# Nanobody substitutions against a DUF4219 domain-containing protein

The target is a DUF4219 domain-containing protein from Agaricales.

Target sequence: MSDTTSTNVYRIDPLLGAENYAVWKIKMTDILTDQSLLEYADGSSKPPEKDDAALAAWKTKDRKALSTIRLRVGDGPLVYIAGATTSKQAWDALSVDVRSA

Starting nanobody, numbered sequentially along the chain: EVQLVESGGGLVQPGGSLRLSCAASGRTSSIDLIGWFRQAPGQEREFVALIDWGGDIADYSDSAKGRFTISRDNAKNTVYLQMNSLKPEDTGVYFCAATAANSVRFDYWGQGTQVTVSS

Predicted complex (target, then binder):
């Protein structure tokens, strides 16, 4: 199986601001759902506490969710998530700081 | 249904390099995350590096960051761990391990390959 599909499969217009937030969120949610990553962004998946291997796997999946979000955010709104270290932090920050209009 | 076979272990002097390989076979389309753990005698097994099967996202332990690089060869279903600047504390058995889709549990493990770093 080739890795080339991961570079172009989910192309969408990047988040630019309040004007395209609603459509961006629908498409972004679909991307995250299809990759089984939405639960990291929405916070319904919690990091395991007792299994170091499972925790490492969880962190890797969360980083994939975070990267997926960041790559589809335009330079302007990217400032709101520059400090985010989890996908949930980024997801929530965009909802608070960009959704307004 | 997934078999993992490690190779590339050996004896190396401090400061040296090794490249470990993990060949995956069987139902490899079911793999989600794959990577490396290590275990020294008398120690608990510890995380070293992980990569998603698509090869986009890699994660490293603090001890590996900056010295080790995990990568994947799409054509060969093989994952590599390039280990540079090796130290005696890197000595141990290195295991390749993989999760199934939508799981953070490592159900598939290789037999391990010995890495020994001695002065």
């Amino acid at each position: 199986m080739s890795d080339t599909t991961s570079t172009n499969v989910y192309r969408i217009d990047p988040l630019l601001g309040a004007e395209n937030y609603a459509v961006w969120k629908i498409k972004m949610t679909d991307i995250l759902t299809d990759q089984s990553l939405l639960e990291y962004a929405d916070g319904s998946s919690k990091p395991p506490e007792k299994d170091d291997a499972a925790l490492a796997a969880w962190k890797t999946k969360d980083r994939k969710a975070l990267s997926t979000i960041r790559l589809r955010v335009g330079d302007g709104p990217l400032v709101y998530i520059a400090g985010a270290t989890t996908s949930k932090q980024a997801w929530d920050a965009l909802s608070v700081d960009v959704r307004s209009a | 249904e997934v078999q993992l076979v490690e190779s590339g272990g050996g004896l190396v002097q401090p400061g040296g390099s090794l490249r470990l390989s993990c060949a995956a076979s069987g139902r490899t389309s079911s793999i989600d995350l794959i990577g490396w753990f290590r275990q020294a005698p008398g120690q608990e097994r510890e995380f070293v590096a992980l990569i998603d099967w698509g090869g986009d996202i890699a994660d490293y332990s603090d001890s590996a960051k900056g010295r080790f690089t995990i990568s994947r060869d799409n054509a060969k279903n093989t994952v590599y761990l390039q280990m540079n600047s090796l130290k005696p504390e890197d000595t141990g058995v290195y295991f390749c391990a993989a999760t199934a889709a939508n799981s953070v549990r490592f159900d598939y493990w290789g037999q391990g390959t010995q890495v020994t770093v001695s002065s």

All structures and outcomes described here are computed predictions, not laboratory measurements.

## Variant 1: D32Q and D56M

Substituting D32Q in CDR1 and D56M in CDR2 is predicted to impair binding severely. In the starting design, the binder's Asp32 lies against target Lys61 and forms a salt bridge with it, while the binder's Asp56 has no consistent partner. Glutamine can hydrogen-bond but carries no charge, so losing the salt bridge is a plausible cause, although D56M may contribute. The variant cannot be placed reliably on the target, and the starting design remains the running best.

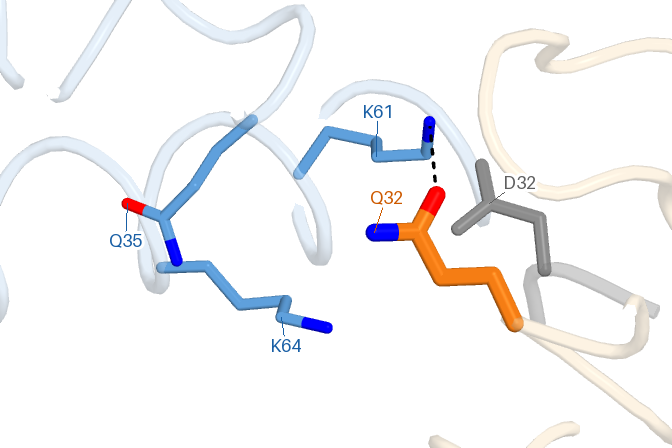
Close-up of D32Q near target Gln35, Lys61 and Lys64, with the old side chain in gray, the new one in orange and target residues in blue. Only one of the repeated predictions is pictured each time, with dashes for its possible hydrogen bonds; a bond that most other predictions lack is treated as absent in the text.

## Variant 2: D52S, G54L, G55E and F106R

With D52S, G54L and G55E in CDR2 and F106R in CDR3, predicted binding is much weaker. Before the change, the binder's Asp52 pairs with target Lys64, its Gly54 and Gly55 graze target Asp3, and its Phe106 covers target Ala53 and Ala57. Arginine is a poor chemical match for alanine methyl groups, and replacing both glycines may strain the CDR2 turn. These explanations are tentative because no dependable pose emerges. None of the substitutions is kept.

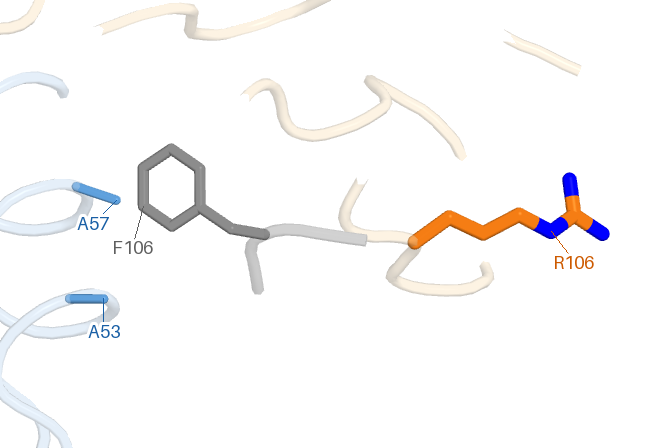
F106R beside target Ala53 and Ala57, with the variant superimposed on the earlier design's pose.

## Variant 3: L50W, G54Y, D59E and N102I

The modelled interaction gets far weaker when L50W, G54Y and D59E in CDR2 are combined with N102I in CDR3. In the running best, Leu50 rests on target Ala56 and Ala57, where tryptophan may be too bulky. The binder's Asp59 hydrogen-bonds to target Thr60 and forms a salt bridge with target Arg63; glutamate preserves the charge but changes its reach. Isoleucine cannot reproduce the side-chain hydrogen bonding of the binder's Asn102, whose partner is target Ser36. The variant's placement is uncertain, and it is discarded.

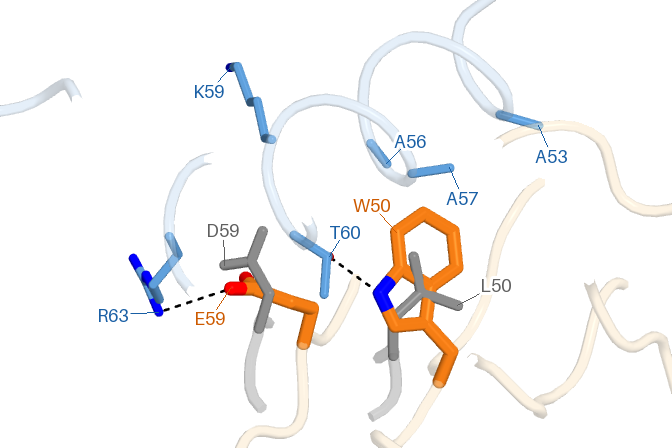
D59E and L50W with target Ala53, Ala56, Ala57, Lys59, Thr60 and Arg63.

## Variant 4: D32Q and L50R

Pairing D32Q with L50R is predicted to be very harmful. The binder again loses the charge that pairs with target Lys61, and the leucine over target Ala56 and Ala57 becomes a long, positive side chain. Arginine there probably fits poorly, since the immediate surface is nonpolar and the surrounding target helix is rich in lysine. No trustworthy complex is obtained, and the starting design stays in place.

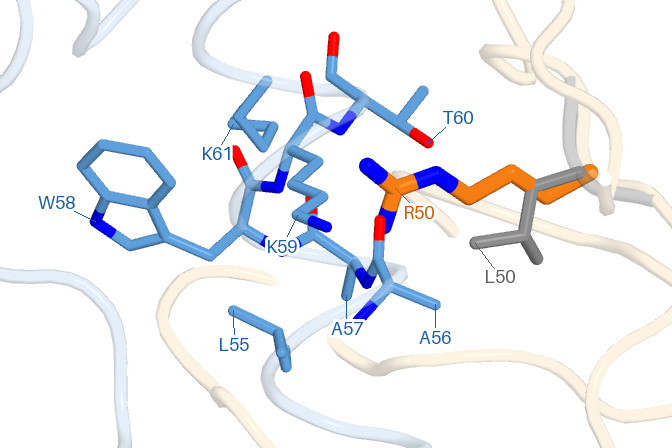
L50R beside target Leu55 through Lys61, with the variant overlaid on the earlier design's pose.

## Variant 5: D52E and N102D

Predicted binding is weaker with D52E and N102D, though the drop is smaller than in the preceding variants. Glutamate lengthens the binder side chain that pairs with target Lys64, and aspartate adds a charge where the binder's Asn102 hydrogen-bonds to target Ser36. Both are chemically modest changes, and without a reliable pose the contacts do not explain the loss. The pair is not retained.

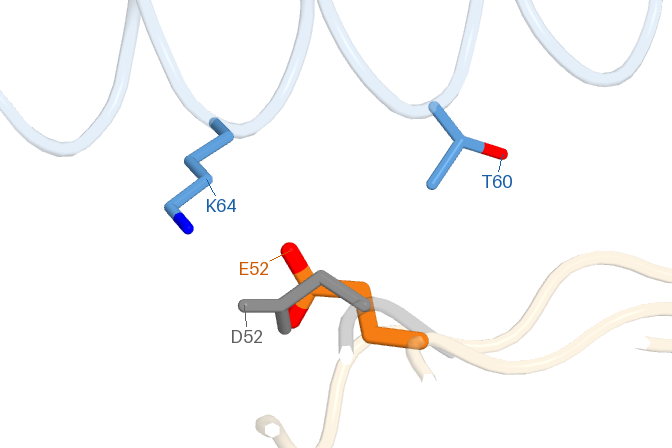
D52E near target Thr60 and Lys64.

## Variant 6: D32G, L33T, V104F and F106W

Together, D32G and L33T in CDR1 and V104F and F106W in CDR3 are predicted to impair binding greatly. In the running best, Leu33 sits against target Ala57, Thr60 and Lys61, and Val104 against target Ala54, Ala57 and Trp58. The variant shrinks the CDR1 side chains, giving up charge and nonpolar surface, while enlarging those of CDR3. A gap on one side and crowding on the other could account for the result, but the binding geometry is unresolved. The running best is unchanged.

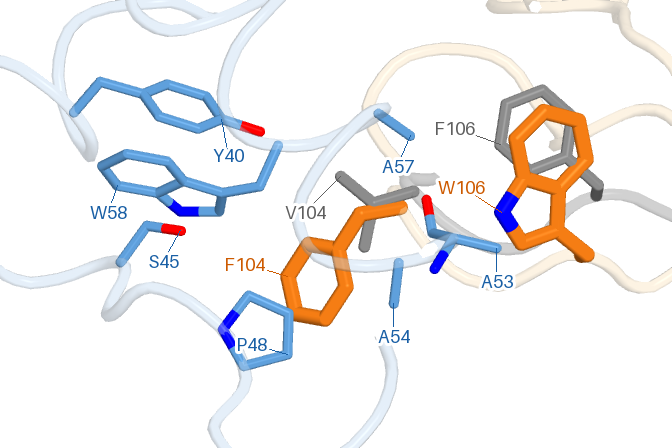
V104F and F106W with target Tyr40, Ser45, Pro48, Ala53, Ala54, Ala57 and Trp58.

## Variant 7: L33W and L50T

Replacing the binder's leucines through L33W and L50T makes the modelled interaction much weaker. Both originally touch target Ala57, whose small side chain lets the binder approach the helix closely. Tryptophan may obstruct that approach, whereas the shorter, more polar threonine may leave the helix poorly covered. The variant has no well-defined position on the target, and both leucines stay.

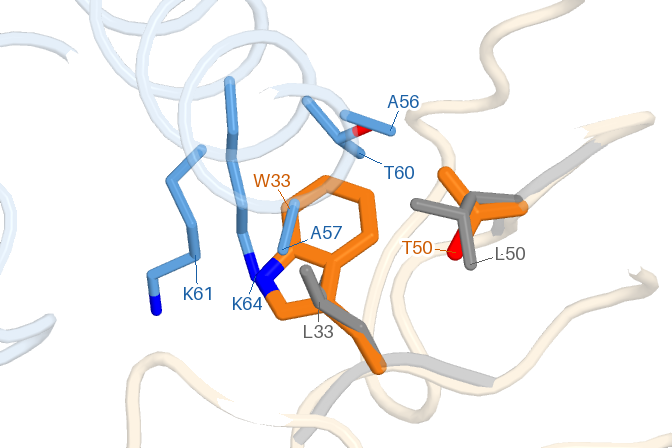
L33W and L50T near target Ala56, Ala57, Thr60, Lys61 and Lys64, with the variant superimposed on the earlier design's pose.

## Variant 8: G55R, N102Y, V104F and F106Y

The combination of G55R, N102Y, V104F and F106Y is predicted to be strongly harmful. Arginine replaces a binder glycine that only brushes target Asp3. In CDR3, aromatic rings replace the asparagine at target Ser36 and the valine beside target Trp58, and the ring over target Ala53 and Ala57 gains a hydroxyl. The added bulk may exceed the available space, although no credible pose shows this. The starting design is still the running best.

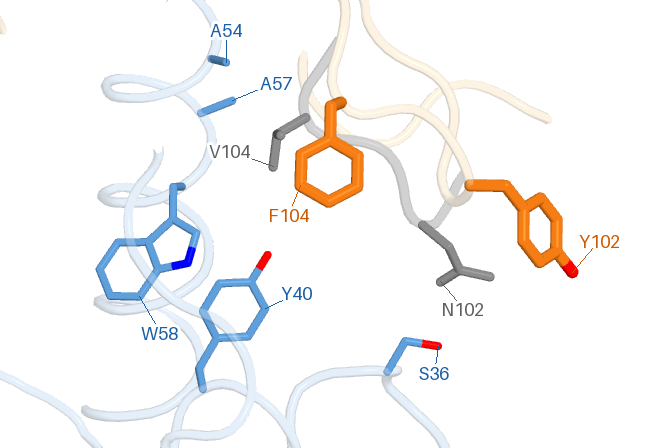
V104F and N102Y with target Ser36, Tyr40, Ala54, Ala57 and Trp58, the variant overlaid on the earlier design's pose.

## Variant 9: A58T and V104I

Introducing A58T in CDR2 and V104I in CDR3 is predicted to improve binding. The binder's Ile104 retains the valine's contacts with target Ala54, Ala57 and Trp58 and also reaches target Pro48. The binder's Thr58 lightly touches target Arg63, where alanine had no stable contact. Elsewhere, the binder's Asp52 loses its close packing with target Lys64 but keeps the salt bridge.

An extra methylene group may fill the nonpolar site around position 104 without the bulk of phenylalanine, though its effect is not separated from that of A58T. This variant becomes the running best.

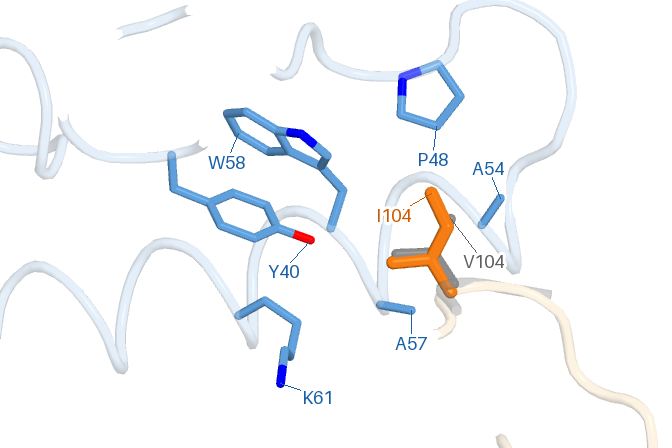
V104I among target Tyr40, Pro48, Ala54, Ala57, Trp58 and Lys61.

## Variant 10: D52A, A101P, N102D and R105E

The modelled interaction gets stronger with D52A in CDR2 and A101P, N102D and R105E in CDR3. The binder's Ala52 gives up the salt bridge to target Lys64, but its Asp32 now pairs with that lysine as well as target Lys61, against which it no longer lies closely. The binder's Pro101 accepts a backbone hydrogen bond from target Lys61, where alanine had no steady contact. The binder's Phe47 also gains contact with target Ala53, and its Leu50 with target Thr60.

Some changes look less favorable. The binder's Asp102 loses the hydrogen bond to target Ser36 and only skims Ser36 and Lys61, and its Glu105 lies near the like charge of target Asp51. Proline may stiffen CDR3 in a useful shape, and the added acids may suit the basic helix, but no substitution can be credited alone. N102D also appears in variant 5, so its company evidently matters. All four substitutions enter the running best.

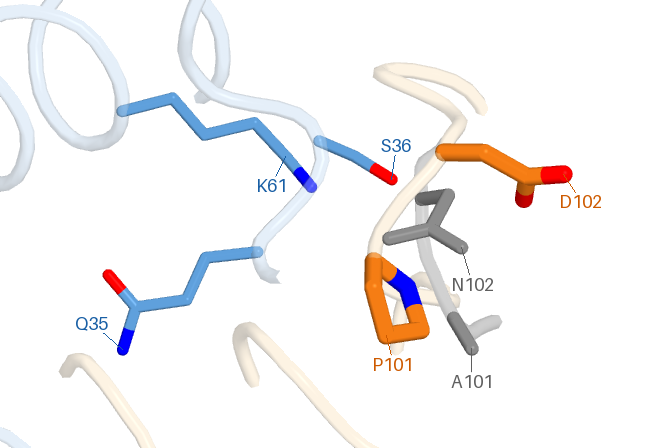
N102D and A101P near target Gln35, Ser36 and Lys61.

## Variant 11: I57L and T99V

Adding I57L in CDR2 and T99V in CDR3 is predicted to be helpful. The binder's Leu57 lies against target Thr60, Arg63 and Lys64, as isoleucine did. The binder's Val99 keeps the threonine's glancing contact with target Lys61 and adds one with target Ala57. Meanwhile, the binder's Ile104 loses contact with target Lys61, and its Phe106 with target Ala57.

These contacts do not clearly explain the gain. Leucine may fit the aliphatic stems of the basic side chains better, or valine may suit nonpolar surroundings better than threonine. Both are carried into the running best.

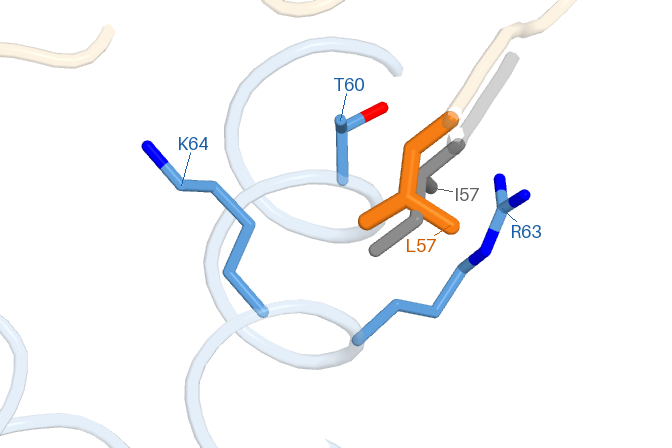
I57L against target Thr60, Arg63 and Lys64.

## Variant 12: L33T, L50F, P101I and F106S

Predicted binding is far weaker after L33T, L50F, P101I and F106S. Threonine shortens the binder side chain over target Ala57, Thr60 and Lys61, phenylalanine enlarges the one over target Ala56 and Thr60, and serine removes the ring on target Ala53. Isoleucine could still offer a backbone carbonyl to target Lys61 but lacks proline's rigidity. With the pose in doubt, the loss cannot be assigned among them, and variant 11 remains the running best.

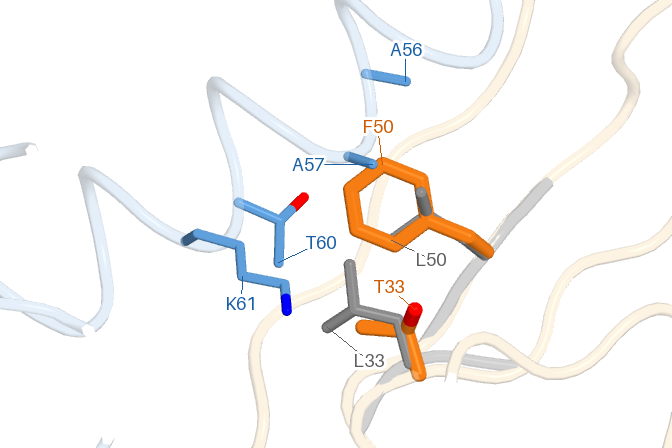
L33T and L50F with target Ala56, Ala57, Thr60 and Lys61, the variant superimposed on the earlier design's pose.

## Variant 13: D32I and L33T

Changing adjacent CDR1 residues through D32I and L33T is predicted to impair binding sharply. The binder's Asp32 now bridges target Lys61 and Lys64, a role that isoleucine cannot fill, and threonine offers the target helix less nonpolar surface than Leu33. Either loss could explain why the variant cannot be positioned with confidence. Neither substitution is kept.

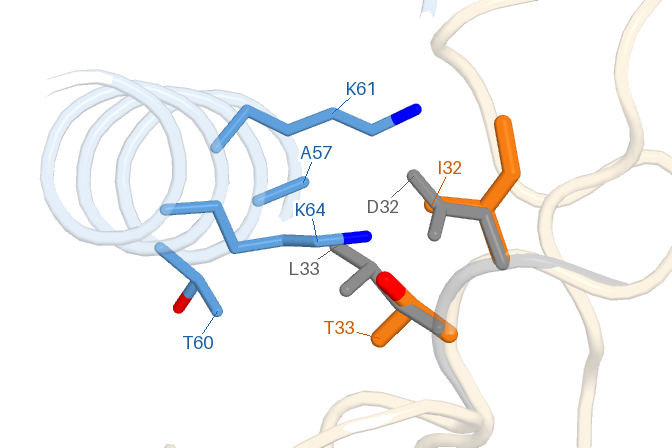
D32I and L33T near target Ala57, Thr60, Lys61 and Lys64, with the variant overlaid on the earlier design's pose.

## Variant 14: L33I and L57K

With L33I and L57K, the modelled interaction gets much weaker. The binder's Ile33 preserves the leucine's contacts with target Ala57, Thr60 and Lys61. Its Lys57, however, touches only target Arg63, losing Thr60 and Lys64. This points to L57K, which puts a positive charge beside basic target residues, although a cost from isoleucine's different branching is not excluded. The running best keeps both leucines.

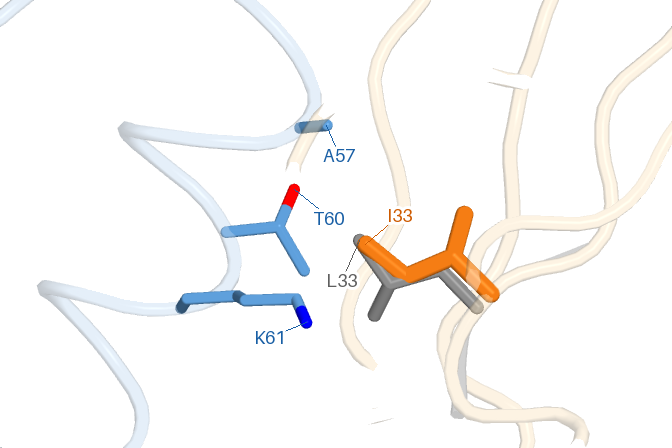
L33I against target Ala57, Thr60 and Lys61.

## Variant 15: D32N, L33A, L57I and I104F

Combining D32N, L33A, L57I and I104F is predicted to be highly harmful. Asparagine resembles the binder's Asp32 in shape but has no charge for target Lys61 and Lys64, and alanine removes most of the Leu33 side chain. Phenylalanine may crowd the site formed by target Pro48, Ala54, Ala57 and Trp58. L57I restores a residue present in earlier running bests, making it a less likely cause of so large a drop. No reliable complex is predicted, and the variant is set aside.

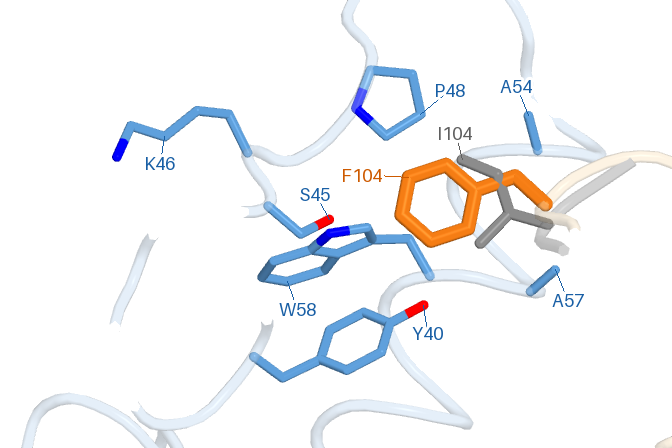
I104F with target Tyr40, Ser45, Lys46, Pro48, Ala54, Ala57 and Trp58, the variant superimposed on the earlier design's pose.

## Variant 16: V99L and F106L

The CDR3 substitutions V99L and F106L leave predicted binding much weaker. In the running best, Val99 just reaches target Ala57 and Lys61, and Phe106 rests on target Ala53. Both replacements are hydrophobic, so shape probably matters, perhaps through support of the loop itself. The sparse original contacts and the variant's uncertain pose give no firmer explanation. The running best stands.

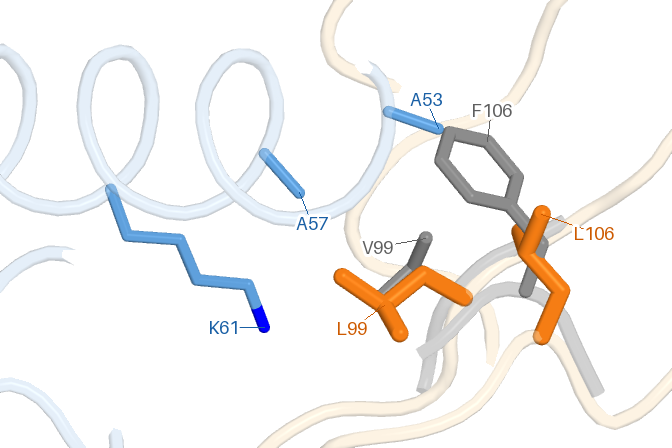
F106L and V99L near target Ala53, Ala57 and Lys61, with the variant overlaid on the earlier design's pose.

## Final design

Variant 11 is the best design overall, carrying D52A, I57L, A58T, T99V, A101P, N102D, V104I and R105E. Its predicted binding is much stronger than that of the starting design, and its interface is modelled with confidence.

Final sequence: EVQLVESGGGLVQPGGSLRLSCAASGRTSSIDLIGWFRQAPGQEREFVALIAWGGDLTDYSDSAKGRFTISRDNAKNTVYLQMNSLKPEDTGVYFCAAVAPDSIEFDYWGQGTQVTVSS

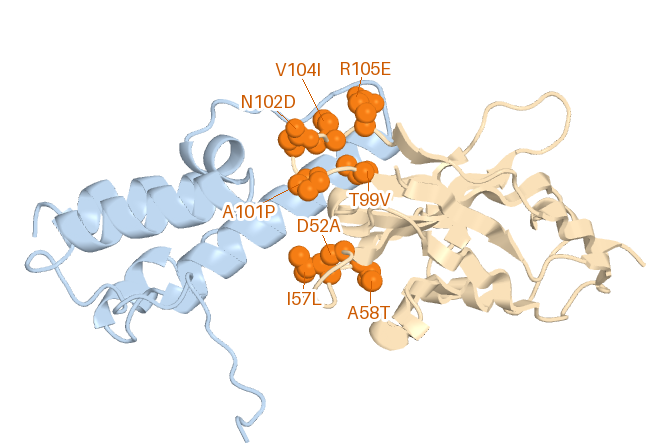
The whole final complex, with the target in pale blue, the binder in pale orange and side chains that differ from the start as orange spheres.

## What the predictions favor for this target

The predictions favor close nonpolar coverage of the target helix running from Ala53 to Lys64. The binder's Leu33 and Leu50 cover the region of target Ala56, Ala57 and Thr60, while its Phe37, Phe47 and Phe106 gather around target Ala53. The binder's Ile104 reaches target Pro48 and Trp58, and its Leu57 lies along target Thr60, Arg63 and Lys64. Medium-sized aliphatic side chains appear to suit binder positions 33, 50, 57 and 104.

The target's lysines favor acidic partners and backbone oxygens. In the final model, the binder's Asp32 pairs with target Lys61 and Lys64, and its Asp59 pairs with target Lys59 rather than Arg63. The backbones of the binder's Ala100, Pro101 and Ser103 hydrogen-bond to target Lys61, and that of its Thr58 to target Arg63. An acid at binder position 52 is dispensable in this setting.

The predictions argue against removing the charge of binder Asp32, replacing binder Leu33, Leu50 or Phe106, placing phenylalanine at binder position 104, or introducing positive charge at binder positions 50 and 57. Every substitution was tested alongside others, so these preferences are inferences from combinations.